The target is a NADAR domain-containing protein from an unclassified Devosia.

Target sequence: MSTSEIRFYRASEKPFGAFSNLYRRPIVFEGETFKTSEHAYQAGKARKPEVRRWLMDAPSPALLAMAAHGLYYWDVAPGWSKFKFDRMRGVLAAKFTQHDDLRALLFSTGNARLIETAAEDNPVNRLWGEVNGVGQNMLGVMLMELRAELQSPTGKLDIWAARQAAE

Starting binder sequence: QTEEEEKKEEIDYYIARLLYRGMRRHLKRRARSTKDENKRKEYRKILKKLEKNKKIYGFDLKKMRKFIEEFVEDEDFFEDYFGER

Backbone model:
């Protein structure tokens, strides 16, 4: 196989830690400013507005994620198990349209396979990444899809629009 | 004590329960799934400390936040023991 691979996981890794949702880079999504893409993603899980507000204001993505993972099933937004994938795509699109340096990093990966490589073997890590070479790698798949989409004519218009909103 | 203060106390209590539940679930899942015996022991030790914190303070948001932040303040440590997204 001649296709290269780029494996990432921790937000602190250089340079590809920036692909982690825990990487500290604010984004605007659904009319709100979020401290990280993790904040933007997990805030959509909370049905109650007061809980959503607390999650959005959490000082770290780790604290936010801990609270979000503790939600009772009756307080999770209806259909979350299905809609979370489209929400992640939207959050990633916001992140890489709004930040020229992150987009340049994403483009610098060329056609390489992008793989979230987790250490702990559990169903969530196998869904979003790989553990020991096994998993659906949905985060990597979404990043590769976005890499292609942002280079299309439609993607270029989205980037232009994001720059106008930020200026 | 006003209605706004009572509502805030209710939300704070609820958030503390979410934090406790989230951390407990993560610790239990990781202790069950890890093949590293040293990590398994550490997850179980943290779980015991979490239960002790809850026993002493109940669902006090400040106390629960402080407990959790001791383990997640270092993002590298958090990603080593709780990293999943």
């Amino acid at each position: 196989m001649s296709t290269s691979e780029i494996r990432f996981y921790r937000a602190s890794e250089k340079p590809f830690g920036a692909f982690s949702n825990l990487y500290r880079r604010p984004i605007v999504f659904e009319g709100e400013t979020f401290k990280t893409s993790e904040h933007a993603y997990q805030a959509g899980k909370a049905r109650k507005p007061e809980v959503r507000r607390w999650l959005m204001d959490a000082p770290s993505p780790a604290l936010l994620a801990m609270a979000a993972h503790g939600l009772y099933y009756w307080d999770v937004a209806p259909g979350w198990s299905k809609f979370k994938f489209d929400r992640m795509r939207g959050v990633l699109a916001a992140k890489f349209t709004q930040h020229d340096d992150l987009r340049a990093l994403l483009f610098s990966t060329g056609n390489a396979r992008l793989i979230e490589t987790a250490a702990e073997d559990n169903p969530v890590n196998r869904l979003w990444g790989e553990v020991n070479g096994v998993g659906q790698n949905m985060l990597g798949v979404m990043l590769m899809e976005l890499r292609a989409e942002l280079q299309s004519p439609t993607g270029k218009l989205d980037i232009w629009a994001a720059r106008q909103a930020a200026e | 004590q006003t209605e706004e203060e009572e509502k805030k106390e209710e939300i704070d209590y609820y958030i503390a329960r979410l934090l406790y539940r989230g951390m407990r679930r993560h610790l239990k899942r990781r202790a069950r799934s890890t093949k590293d015996e040293n990590k398994r022991k550490e997850y179980r030790k943290i779980l015991k400390k979490l239960e002790k914190n809850k026993k002493i303070y109940g669902f006090d948001l400040k106390k629960m936040r402080k407990f959790i932040e001791e383990f997640v303040e270092d993002e590298d440590f958090f990603e080593d023991y709780f990293g999943e997204r």

All structures and outcomes here are computed, and none is measured in the laboratory.

## Step 1

How does I15V, in the binder's first helix, affect predicted binding?

Result: Predicted binding is reduced. Ile15 rests against the target's Val51 and Trp54, whereas valine, one carbon shorter, reaches only Trp54. The smaller side chain probably covers this hydrophobic patch less fully.

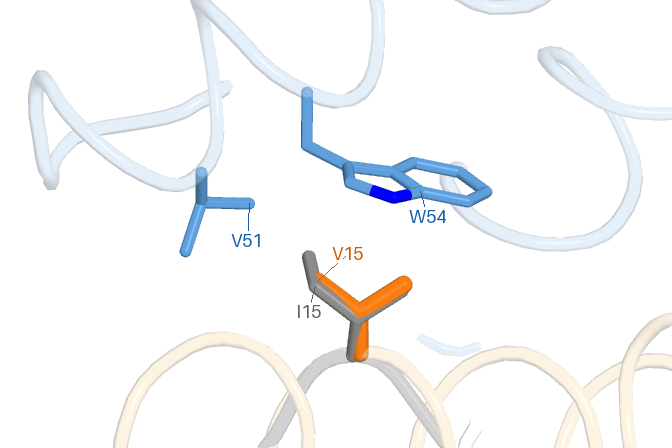
I15V beside target Val51 and Trp54, with the old side chain gray, the new one orange and target residues blue. Only one of the repeated predictions is pictured each time, with dashes for its possible hydrogen bonds; only those that persist from model to model count as bonds in the text.

## Step 2

What happens with E75S + E79Y + F82L, toward the binder's C-terminus?

Result: The variant ranks better and becomes the parent sequence. Tyr79 keeps the glutamate's contacts with target Arg10, Leu22 and the Ala11 backbone, and adds Tyr9, plausibly a good partner for its ring. Position 82 moves from target Met66 to Leu22, while loop position 75 makes no lasting contact as either residue. The gain cannot be assigned to any one substitution.

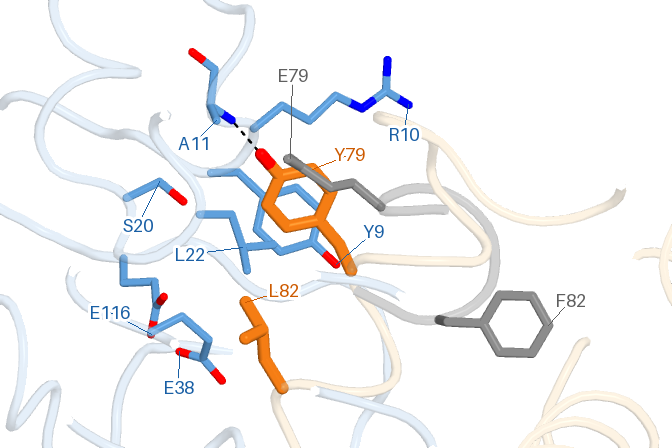
E79Y and F82L near target Tyr9, Arg10, Ala11 and Leu22.

## Step 3

How does K7E + Y14K + L19A, all in the first helix, compare with the parent sequence?

Result: It is expected to be a weaker binder. Glu7 gains a salt bridge to target Arg53, but Lys14 trades the tyrosine's Val51 contact and Asp75 hydrogen bond for contact with Trp54. Ala19 retains target Met66 and Ala67 while losing Trp54 and Leu63. Together, the losses seem to outweigh the new charge pair.

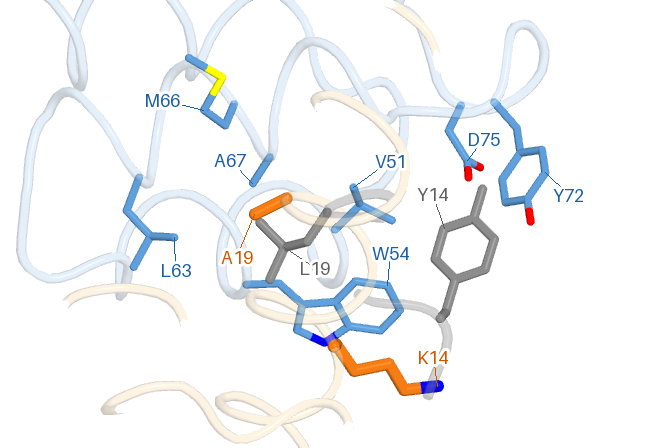
L19A and Y14K with target Val51, Trp54, Leu63, Met66, Ala67 and Asp75.

## Step 4

What does I11D do in the same helix?

Result: The design ranks worse. Ile11 lies against target Glu50, and aspartate stays there, putting two negative charges close together. Repulsion is the likely cost.

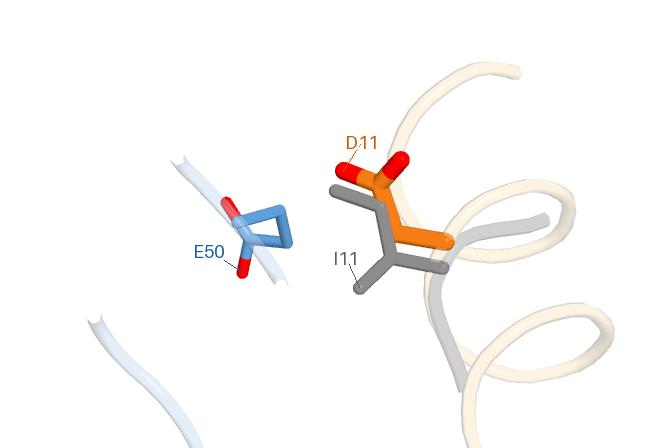
I11D next to target Glu50.

## Step 5

What follows from R30S + V72I + E84Q, spread along the binder?

Result: Predicted binding is essentially unchanged, and the parent sequence stays. Ser30 only grazes target Glu120, which the arginine lay against. Isoleucine meets target Ala62 just as Val72 does, and Gln84 loosens the glutamate's contact with target His69. These contacts seem to tolerate change, unless opposing effects cancel.

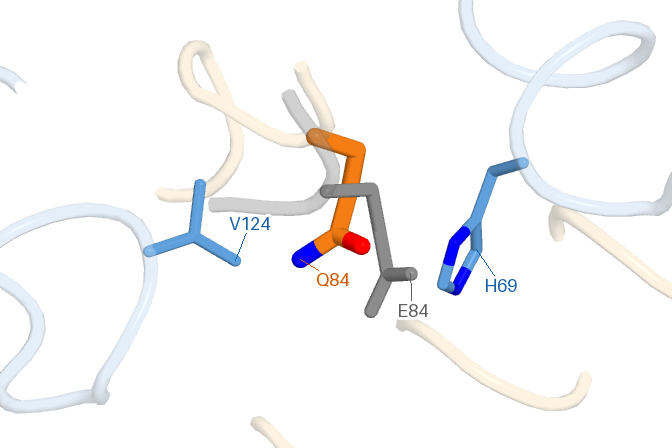
E84Q near target His69 and Val124.

## Step 6

How does the binder fare with Y14F + I15K + I68E, in its first and third helices?

Result: It ranks far worse, and the complex cannot be modelled reliably. In the parent sequence, Tyr14 hydrogen-bonds to target Asp75, Ile15 touches Val51 and Trp54, and Ile68 touches Leu63 and Met66. Phenylalanine lacks the hydroxyl, and two nonpolar contact residues become charged. Burying those charges is probably costly, though the three effects are not separated.

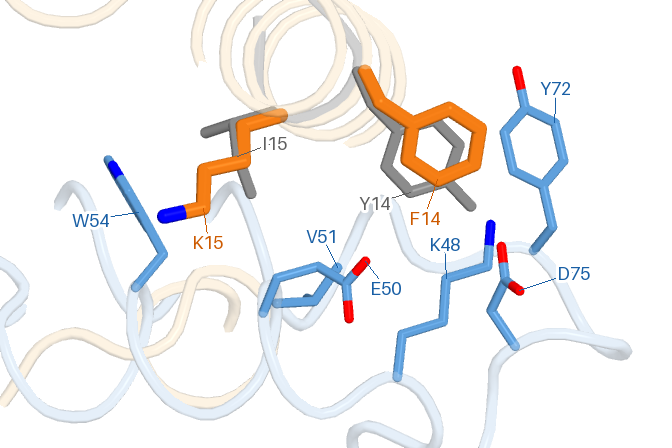
Y14F and I15K, laid onto the parent's pose, near target Val51, Trp54 and Asp75.

## Step 7

What is the effect of L19A + R21N + F78V, in the first and fourth helices?

Result: Predicted binding is greatly reduced. Ala19 keeps only Ala67 of the leucine's target partners. Asn21 still hydrogen-bonds to the target's Gly70 backbone but loses the arginine's reach to Leu71 and Tyr72. Val78 scarcely meets the target surface at Leu22, Pro61 and Ala62 that phenylalanine covers. Shortening all three side chains presumably thins the interface too much.

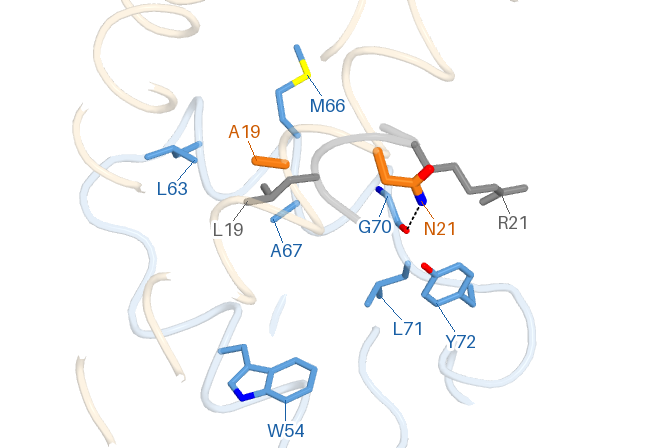
L19A and R21N with target Trp54, Leu63, Met66, Ala67 and Gly70 to Tyr72.

## Step 8

And L19A by itself?

Result: A weaker binder is expected. Alanine still touches target Met66 and Ala67 but falls short of Trp54 and Leu63. In this parent sequence, the leucine appears useful for spanning that hydrophobic surface.

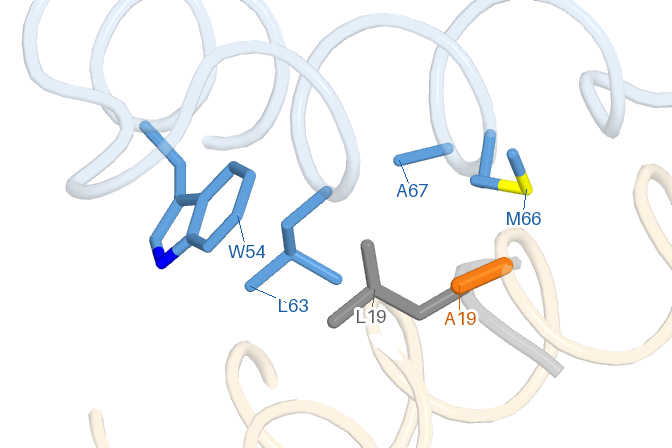
L19A facing target Trp54, Leu63, Met66 and Ala67.

## Step 9

Where does Y14K + G83Q + E84Q leave the design?

Result: Predicted binding is improved, and this becomes the parent sequence. Lys14 leaves the tyrosine's target partners, Val51 and Asp75, for Trp54, whose ring can suit a lysine's long chain. Gln83 reaches target Tyr9, where glycine has no side chain to offer, and position 84 stays against His69. The binder also shifts, moving Ile11 from target Glu50 to Trp54 and Ile15 from Val51 toward Ala58. Y14K and E84Q each appeared earlier in combinations that brought no gain, which hints at G83Q but does not isolate it.

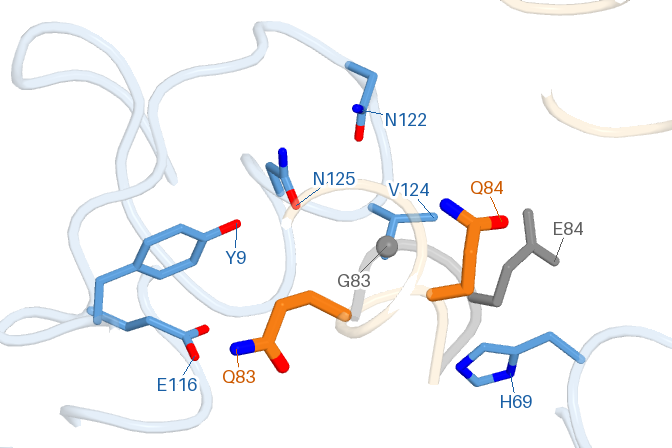
E84Q and G83Q near target Tyr9, His69, Val124 and Asn125.

## Step 10

How does K39D + R65H + Y79Q, in three different helices, rank?

Result: It ranks far worse, with no dependable placement on the target. Lys39 forms a salt bridge with target Glu120, which aspartate would repel. Histidine may not match the reach of Arg65 across target Pro59 and Leu63, and glutamine removes the ring lying against Tyr9 and Arg10. Any of these could contribute.

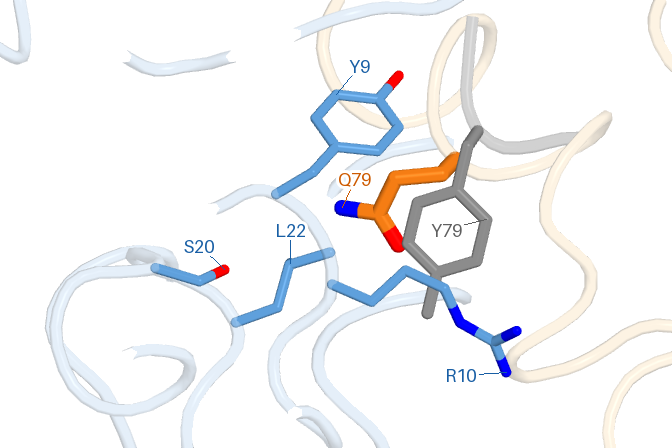
Y79Q near target Tyr9, Arg10 and Leu22.

## Step 11

What comes of K14T + L18F + G22Y in the first helix?

Result: A much weaker binder is predicted, and its position is too uncertain to read contacts from. In the parent sequence, Lys14 meets target Trp54, Leu18 fits against Ala67 and Leu71, and Gly22 skims His69 and Gly70. Two added rings may crowd this close approach, while threonine may be too short to reach Trp54.

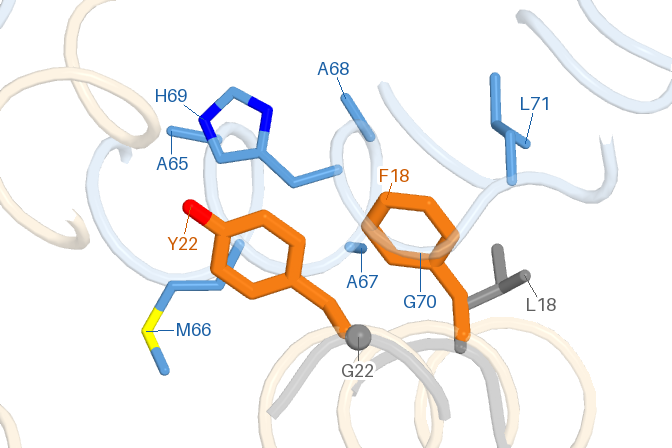
L18F and G22Y, laid onto the parent's pose, beside target Ala67, His69, Gly70 and Leu71.

## Step 12

Does the charge reversal K62E, in the third helix, matter?

Result: The design ranks about the same, and the substitution is not kept. Neither lysine nor glutamate makes a steady contact with the target, which probably explains the indifference.

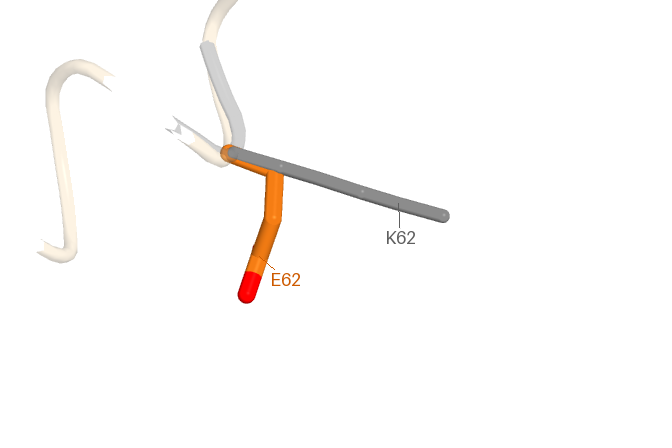
K62E, with no target residue close enough to be drawn.

## Step 13

What happens when three binder arginines change in R21N + R30K + R85Q?

Result: Predicted binding is sharply reduced, and no trustworthy pose emerges. Arg21 hydrogen-bonds to the target backbone at Gly70 and Leu71, and Arg30 pairs with Glu120. Terminal Arg85 lies against target Tyr41 and Trp128 and forms a salt bridge with Glu116. Lysine preserves charge, so the shorter, neutral residues at 21 and 85 are the likelier causes, though neither is tested alone.

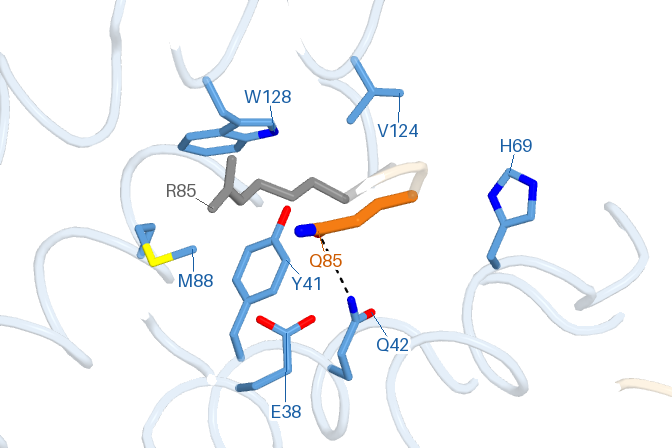
R85Q near target Glu38, Tyr41 and Trp128.

## Step 14

How does L19A fare in the current parent sequence?

Result: The variant is expected to be a stronger binder and is carried forward. Here Leu19 already has no contact with target Trp54, so alanine gives up only Leu63 and keeps Met66 and Ala67. Binder Ile15 picks up Leu63, and both it and Ile11 reach target Asp57. The smaller residue may let the shifted helix settle closer. Since L19A ranks worse in step 8, and also alongside Lys14 in step 3, its value seems to depend on the wider sequence and pose.

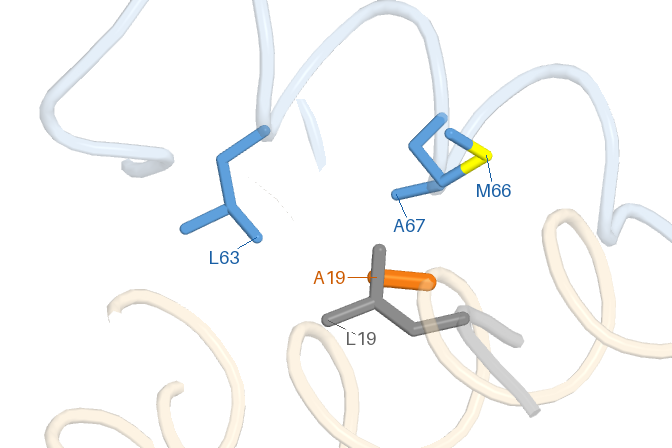
L19A facing target Leu63, Met66 and Ala67.

## Step 15

What does R30D + S75L + D80M do to the design?

Result: It ranks far worse, and the binder shifts. Asp80, in the fourth helix, hydrogen-bonds to target Tyr9, Asn125 and the backbone of Ala119 and Glu120, a network methionine cannot sustain. Binder Asp76 also loses its salt bridge to target Arg10. Leu75 gains contact with target Ala62, while position 30 has little contact before or after. Losing the polar network is the most plausible cause, although D80M is not isolated.

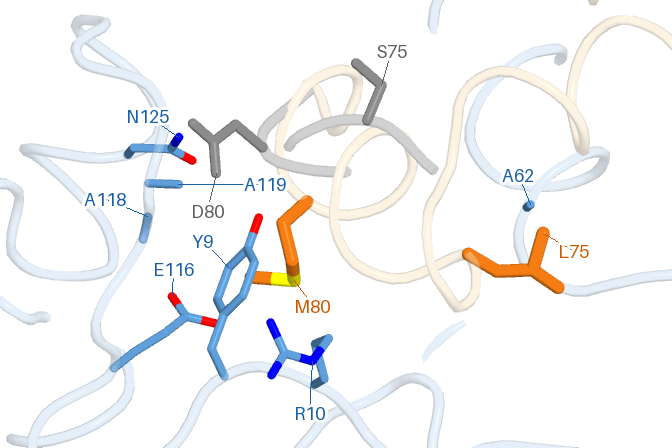
D80M and S75L near target Tyr9, Arg10, Ala62, Ala119 and Asn125.

## What the predictions favor

The best design comes from step 14 and carries Y14K + L19A + E75S + E79Y + F82L + G83Q + E84Q. It ranks far better than the start, with a confidently modelled interface.

Final binder sequence: QTEEEEKKEEIDYKIARLAYRGMRRHLKRRARSTKDENKRKEYRKILKKLEKNKKIYGFDLKKMRKFIEEFVEDSDFFYDYLQQR

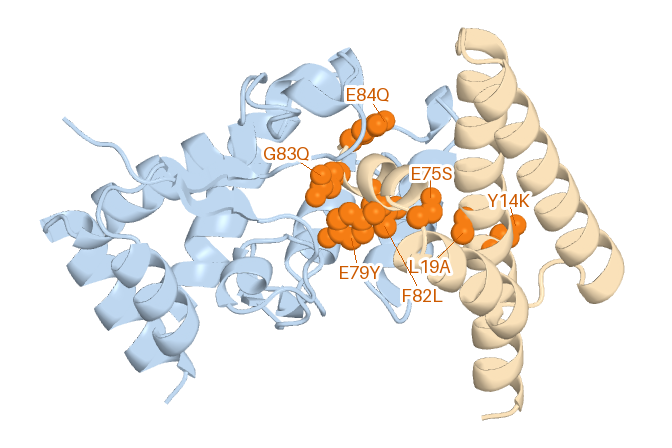
The final complex, with the target pale blue, the binder pale orange and side chains that differ from the start as orange spheres.

The predictions favor nonpolar residues at binder positions 11, 15, 18 and 68, covering target Trp54, Leu63, Met66, Ala67 and Leu71. Position 19 suits leucine in the earlier pose and alanine in the later one, while a long arginine at 21 reaches the target backbone around Gly70.

At the binder's C-terminal end, they favor an aromatic ring at 79 beside target Tyr9 and Arg10, a hydrogen-bonding aspartate at 80, and leucine at 82 against Leu22 and Met66. Glutamines at 83 and 84 supply polar contacts, and Arg85 pairs with target Glu116. Support for these choices comes from modelled contacts and combined substitutions.

The predictions argue against a negative charge near target Glu50 and a shorter side chain at binder position 15. Less certainly, they disfavor charges at binder positions 15 and 68, bulky rings at 18 and 22, and shortening Arg21.